# Editing an antibody against a cold shock domain protein

The target is a cold shock domain-containing protein from a Chloroflexota bacterium: MLLVSPRSATMLRVVNLPSRTDRATCRSLFGKRLEVPVTTGTIKKVVADRGFGFIAAEDAKEYFFHRGGLDSSLDFDRLTGGERVEFEIEASAKGPRANRVRSA

The starting antibody Fv, with each chain numbered sequentially: VH: EVQLVESGGGLIQPGGSLRLSCVVSGFTISKKEMSWIRQAPGKGLEWVSVILTDGDTFYADSVKGRFTISRDSSQNTLYLQMNSLRAEDTAVYYCARENYKGIAWGQGTLVTVSS VL: DIQMTQSPSPLSASVGDRVTITCQASQDLDDSLNWYQQKPGKAPKLLIHDASTLQAGVPSRFSGSGSGTDFTFTISSLQPEDIATYYCQQRDYPTSTFGGGTKVEIK

Here is the predicted structure of the unmutated complex.
Amino acid sequence: MLLVSPRSATMLRVVNLPSRTDRATCRSLFGKRLEVPVTTGTIKKVVADRGFGFIAAEDAKEYFFHRGGLDSSLDFDRLTGGERVEFEIEASAKGPRANRVRSA
Amino acid sequence: EVQLVESGGGLIQPGGSLRLSCVVSGFTISKKEMSWIRQAPGKGLEWVSVILTDGDTFYADSVKGRFTISRDSSQNTLYLQMNSLRAEDTAVYYCARENYKGIAWGQGTLVTVSS
Amino acid sequence: DIQMTQSPSPLSASVGDRVTITCQASQDLDDSLNWYQQKPGKAPKLLIHDASTLQAGVPSRFSGSGSGTDFTFTISSLQPEDIATYYCQQRDYPTSTFGGGTKVEIK
Repeated sequence: MLLVSPRSATMLRVVNLPSRTDRATCRSLFGKRLEVPVTTGTIKKVVADRGFGFIAAEDAKEYFFHRGGLDSSLDFDRLTGGERVEFEIEASAKGPRANRVRSA
Repeated sequence: EVQLVESGGGLIQPGGSLRLSCVVSGFTISKKEMSWIRQAPGKGLEWVSVILTDGDTFYADSVKGRFTISRDSSQNTLYLQMNSLRAEDTAVYYCARENYKGIAWGQGTLVTVSS
Repeated sequence: DIQMTQSPSPLSASVGDRVTITCQASQDLDDSLNWYQQKPGKAPKLLIHDASTLQAGVPSRFSGSGSGTDFTFTISSLQPEDIATYYCQQRDYPTSTFGGGTKVEIK
């Protein structure tokens, strides 16, 4: 299985292994579609007035998300906690966060 | 319709105390972050304090230890207890609901601290 | 408290001019910075949130950029209705600080 690594605040081309699961296929530019690790979890807390929240993931970790990281299938203003979601883990300067968050 | 109505301002001597009130309607006060923001006459905006939905409170350094924000959910009312008032606390005080969509505030209540 | 240094103040410009206002923060805010327009006797109106995201219904001549400690607000072509005082505000959870404001006038 070939994997594409997460990245820090700098946009670098790096290939690394994600955690224990998933699927995979890693991409090259030779016509194959790149795969990004998808994780599932449940929205744990919504800080509604600040536009962010946290997801309790099935990997036992908690991931920050910003409302701008939601897919169009979710409306931040309707989130209350308990929603099942899937998302991509994105590296950032303040640690990993959830992006492309969508209903599962 | 969201409404916020401040009251309790007035003229007070330095060292005195006042309690401001803000009655809100159109939303449940405990479900939103509530703030006090002040504006001295002819001056800019100054954030004063916030009470978060979980009840945690935070203050600007200029008022920390002297002002206390609180709320009463049964009366849908926000409070600011102001102690040890100073001349630089003179301002119109606004009760505000702040979120990522903007600020809603009331008409304000004037506090004047003068000898 | 996080200090916010806003400049210029005041600013005088002609209709159609490009107007630029800056804010510097005393610490890294990432993108937790908003821009407001305030007209006399009115509550501040949110124009830009998260440094660069335009609020719905706000004209596209308004824009914001920057991250970290240095932020810029731009009106691409000043209109008469844009006469107001503009404030940056940091909202780096859980507190807040406003900049000193920039009064924009038509000359």

Every structure and binding verdict here is computed, not measured.

## Light CDR1 and the charged contacts

Q: What comes of heavy N to S at position 99 with light D to Y at position 30?

A: The pair is predicted to be beneficial and becomes the incumbent. Light D30 only grazed the target, whereas tyrosine rests against target R97 and hydrogen-bonds to it. Heavy 99 still touches target D49. Elsewhere, heavy D54 and D56 gain salt bridges to target K45, and heavy Y100 loses its hydrogen bond to target D77.

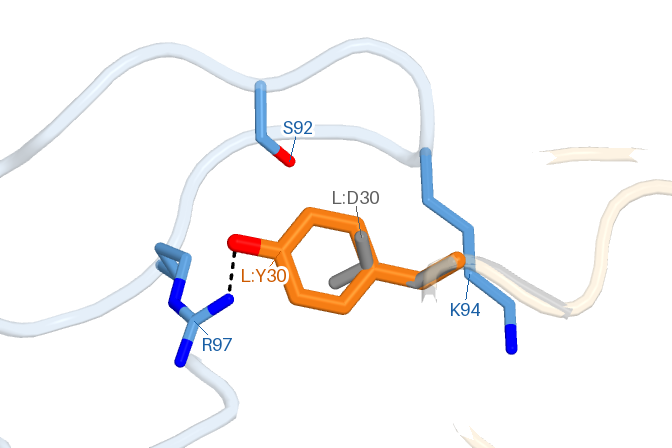
Light D to Y at position 30 near target K94 and R97, with the old side chain gray, the new orange and the target blue. In every panel, a dashed line is a polar contact in that particular model; the description keeps to bonds found in a majority of the models.

Q: How about heavy D to N at position 54, heavy D to G at 56 and light L to M at 29?

A: This variant scores far below the incumbent and cannot be placed reliably. Both aspartates paired with target K45, so losing their charge is a plausible cause.

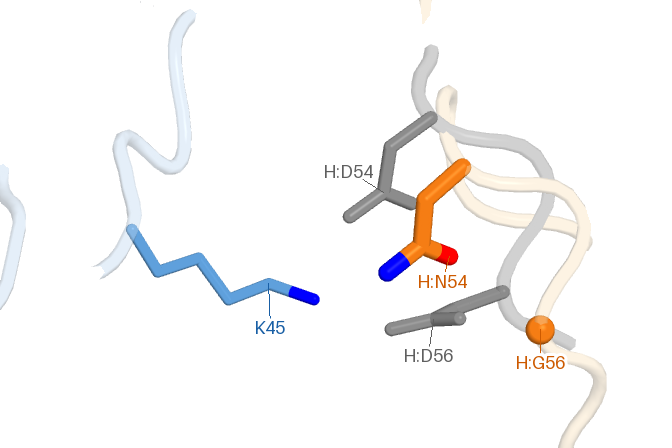
The edits at heavy 54 and 56 beside target K45, overlaid on the earlier pose.

Q: And heavy K to H at position 101 with light R to S at 91?

A: Binding is less likely, by the model, and the pose is uncertain. The lysine formed a salt bridge with target D77, while the arginine engaged target D49 and R50. Either loss could matter.

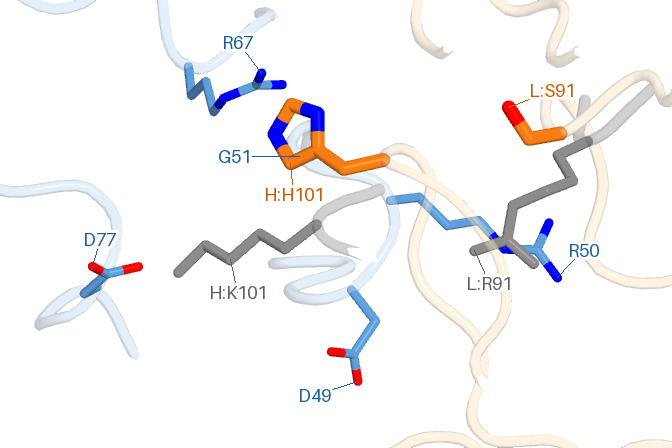
The edits at light 91 and heavy 101 near target D49, R50 and D77, overlaid on the earlier pose.

## Light CDR3 and its neighbours

Q: What follows from heavy E to V at position 33, light Y to F at 93 and light T to E at 95?

A: We get a new incumbent, predicted to bind much more tightly. Valine gives up a salt bridge to target R50 but removes a negative charge beside target D49, probably easing repulsion. The pose shifts: light 93, without its hydroxyl, leaves target K45 and settles among target F64, S92, K94 and R97. Light E95 reaches target K94, and heavy L52 meets target V47 and F52. No single edit can claim the gain.

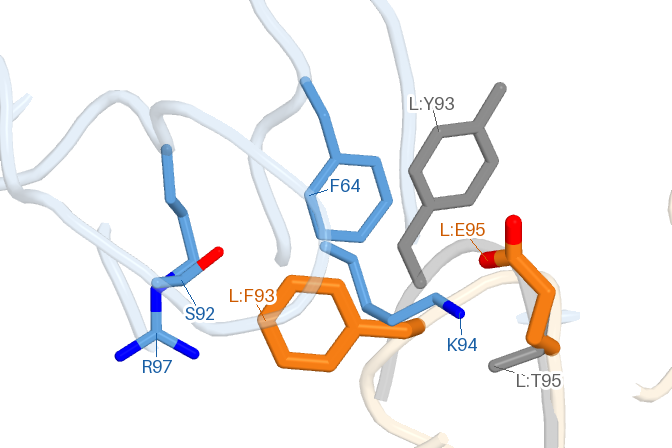
The edits at light 93 and 95 among target F64, S92, K94 and R97.

Q: Suppose the light chain takes D to E at position 28, Y to E at 30 and S to G at 96?

A: A much weaker binder is expected. Light Y30 now spans target H66, G68, G69, R97 and N99; glutamate covers only H66 and G68, suggesting that the ring's breadth matters. Light 28 also loses its backbone hydrogen bond to target R97.

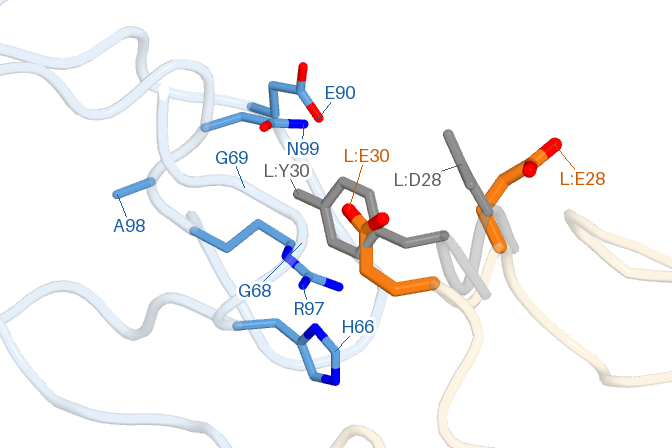
The edits at light 28 and 30 near target H66, G68 and R97.

Q: What of heavy D to F at position 56, heavy Y to G at 100 and light R to F at 91?

A: The set is predicted to be deleterious. Heavy G100 keeps the backbone hydrogen bond with target D49 but has no ring to lay against target R67. Heavy 56 loses its salt bridge to target K45, and the pose shifts. Light F91 touches target R50, apparently without compensating.

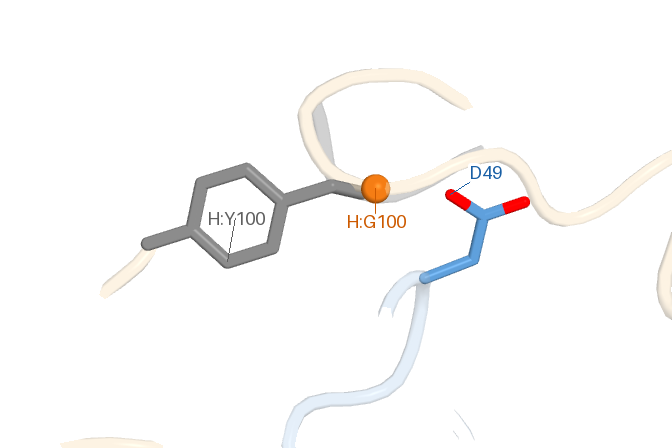
Heavy Y to G at position 100 beside target D49.

## The CDR2 loops and light CDR1

Q: How do heavy D to G at position 54, light Y to F at 30 and light D to S at 50 fare?

A: They score below the incumbent. Light F30 keeps most of tyrosine's footprint but cannot hydrogen-bond to target R97 or N99. Heavy G54 abandons target K45, while light 50 makes no lasting contact either way.

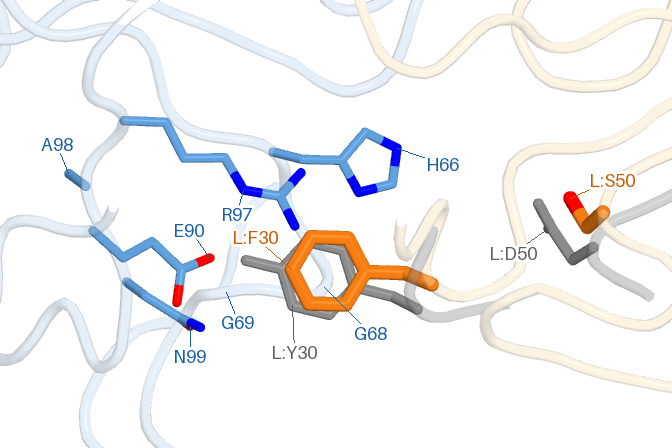
The edits at light 30 and 50, with target H66, R97 and N99.

Q: Now take heavy L to G at position 52, heavy Y to F at 100, light D to E at 28 and light S to R at 32?

A: The variant is far less likely to bind, by the model, and has no dependable pose. Glycine removes the leucine lying against target V47 and F52, and arginine may crowd target H66, which light S32 hydrogen-bonded. The edits at heavy 100 and light 28 are subtler, but cannot be excused.

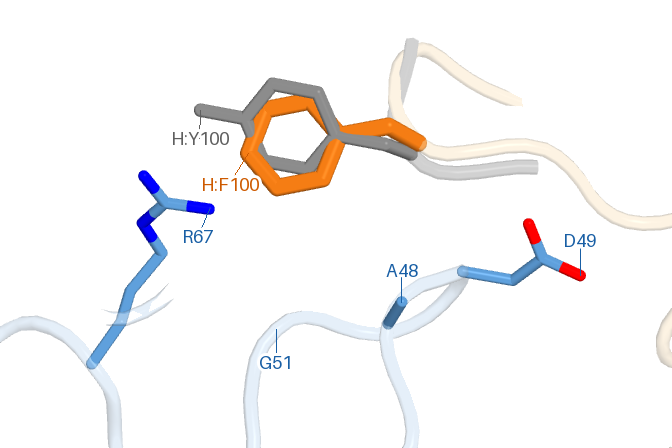
Heavy Y to F at position 100 near target D49 and R67.

## Around target R97 and R50

Q: What happens with light D to K at position 28, D to A at 92 and E to Q at 95?

A: The result is predicted to be about neutral, so the incumbent stays. Light 28 still bonds to target R97 through its backbone, which needs no particular charge. Light Q95 still touches target K94. Light A92 loses a salt bridge to target R97, apparently a dispensable one here.

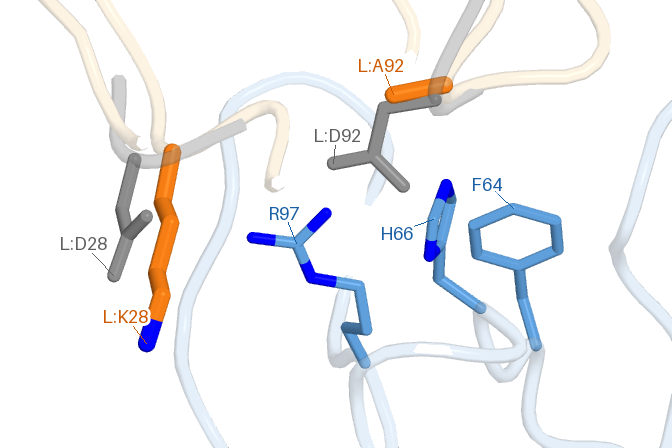
The edits at light 28 and 92 near target F64, H66 and R97.

Q: And heavy T to G at position 53, light L to V at 29 and light R to M at 91?

A: This design scores above the incumbent and replaces it. Light R91 held a positive charge near target R50; uncharged, flexible methionine lies along that residue and adds a backbone hydrogen bond. Relieved repulsion is a likely contributor, since the other edited positions make no steady contact. Light E95 also gains a salt bridge to target K94.

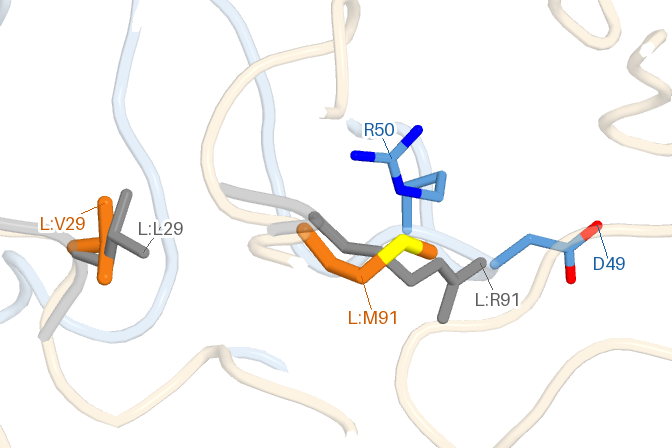
The edits at light 91 and 29, with target D49 and R50.

Q: What about light Q to W at position 27, Y to F at 30 and M to Y at 91?

A: Predicted binding is much weaker. Tryptophan touches target A91 through A93 but forfeits glutamine's hydrogen bond to the A93 backbone. Light F30 loses target N99, and light Y91 keeps its backbone bond to target R50 without methionine's snug fit.

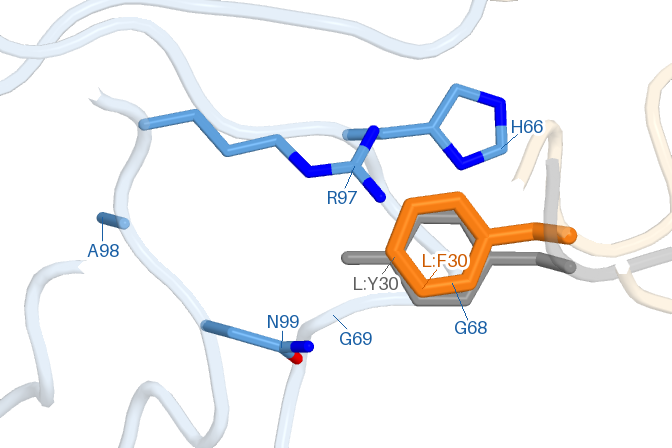
Light Y to F at position 30 near target H66, R97 and N99.

Q: Where do heavy K to L at position 32 and light Y to D at 30 leave us?

A: Far below the incumbent. Light D30 leaves the tyrosine's patch for target R20 and R23, and its salt bridge to R23 seems a poor exchange. Heavy 32 only brushes target D49 in either form, which points to light 30 as the larger problem.

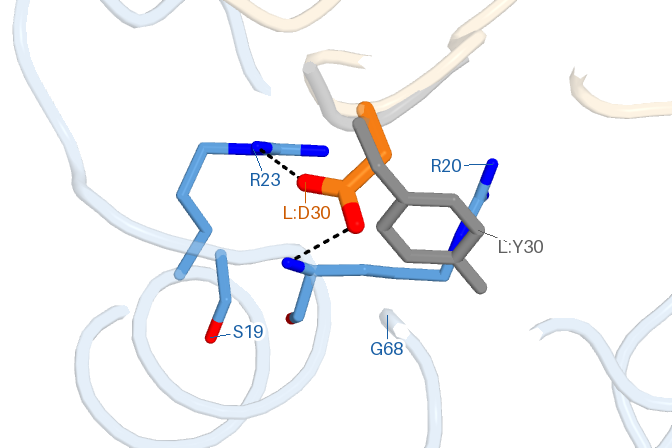
Light Y to D at position 30 with target R20, R23 and G68.

## The CDR3 loops and their surroundings

Q: Consider heavy F to Y at position 58, S to R at 99 and I to V at 103, with light D to E at 50?

A: A stronger binder is expected, and it becomes the incumbent. Light 50 keeps a salt bridge to target R67, and the longer glutamate also lies against it. Heavy R99 makes fuller contact than serine with acidic target D49. Heavy Y58 just grazes target F54, and heavy 103 stays out of contact.

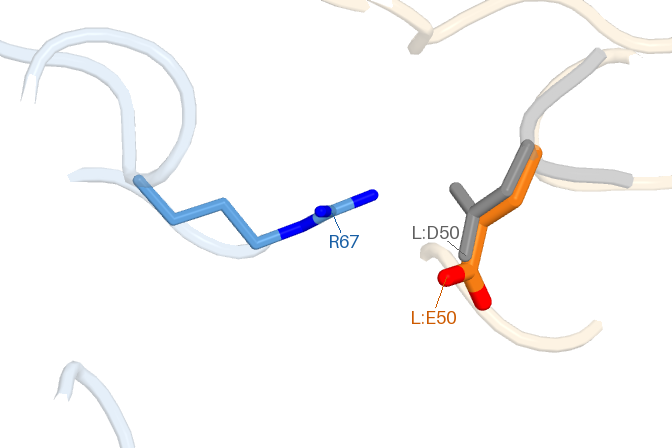
Light D to E at position 50 beside target R67.

Q: What results from heavy L to N at position 52, light D to Y at 31 and light F to V at 93?

A: These are predicted to be strongly deleterious. The pose shifts, and light V93 keeps target F64 but no longer reaches S92, K94 or R97. Light Y31 trades a salt bridge to target R67 for a hydrogen bond and ring contact. Heavy N52 puts a polar group against nonpolar target V47 and F52.

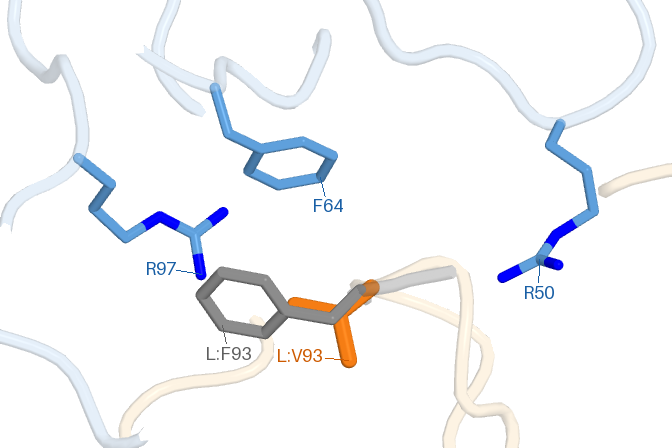
Light F to V at position 93 near target R50, F64 and R97.

Q: How does the binder take light Y to S at position 30 and M to D at 91?

A: It is predicted to bind much more weakly. Serine merely skims target G68. Aspartate keeps the backbone bond to target R50 but forms no salt bridge and loses methionine's close contact, so opposite charge alone appears insufficient.

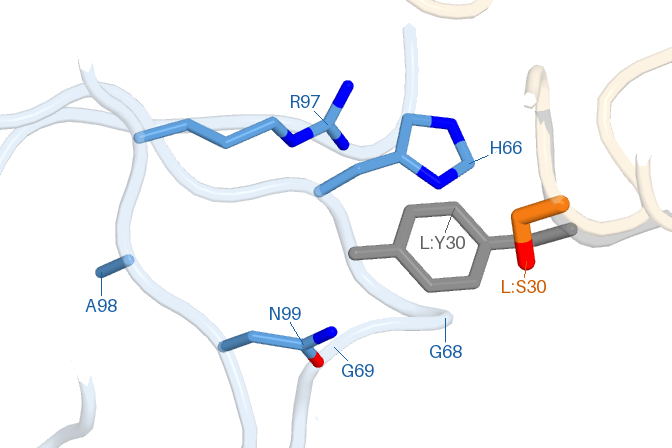
Light Y to S at position 30 near target G68, R97 and N99.

Q: And heavy K to P at position 32, light F to L at 93 and light P to F at 94?

A: The variant scores far below the incumbent. Like valine, light L93 loses target S92, K94 and R97. Light F94 touches target M11 and F52 but gives up proline's contact with target F64 and its backbone bond to R50. Heavy 32 stays marginal.

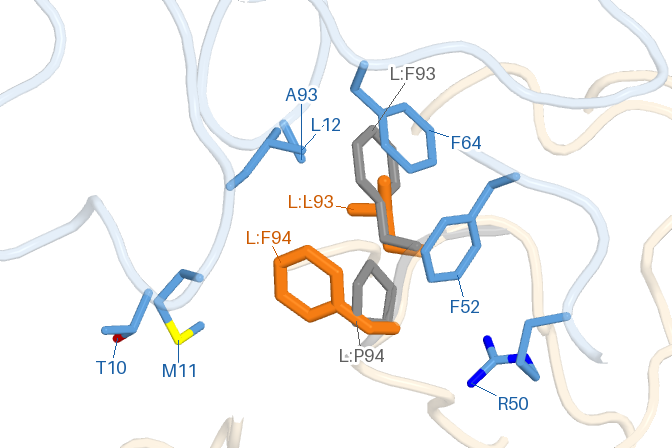
The edits at light 93 and 94 near target M11, R50, F52 and F64.

## The whole interface

The best design, from round 13, scores far above the start and has a confidently predicted interface: VH: EVQLVESGGGLIQPGGSLRLSCVVSGFTISKKVMSWIRQAPGKGLEWVSVILGDGDTYYADSVKGRFTISRDSSQNTLYLQMNSLRAEDTAVYYCARERYKGVAWGQGTLVTVSS VL: DIQMTQSPSPLSASVGDRVTITCQASQDVYDSLNWYQQKPGKAPKLLIHEASTLQAGVPSRFSGSGSGTDFTFTISSLQPEDIATYYCQQMDFPESTFGGGTKVEIK

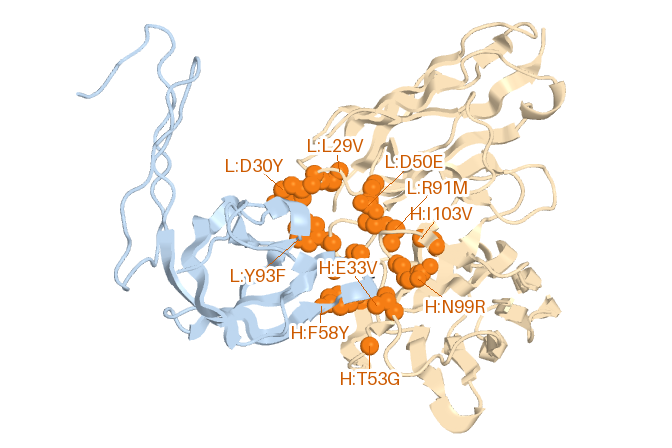
The final complex, with the target pale blue, the binder pale orange and changed side chains as orange spheres.

The predictions favor two aromatic anchors, though no edit was tested alone. Tyrosine at light 30 covers target H66, G68, G69 and R97 and hydrogen-bonds to N99. Phenylalanine at light 93 sits among target F64, S92, K94 and R97.

Around target D49 and R50, they favor valine at heavy 33, methionine at light 91, and arginine and tyrosine at heavy 99 and 100. Heavy L52 and light P94 supply nonpolar contact with target F52. Acids suit the flanks: heavy 54 and 56 for target K45, and light 31 and 50 for target R67.

The models argue against stripping the ring or hydroxyl from light 30, shrinking light 93, putting charge or an aromatic ring at light 91, and removing the acids facing target K45.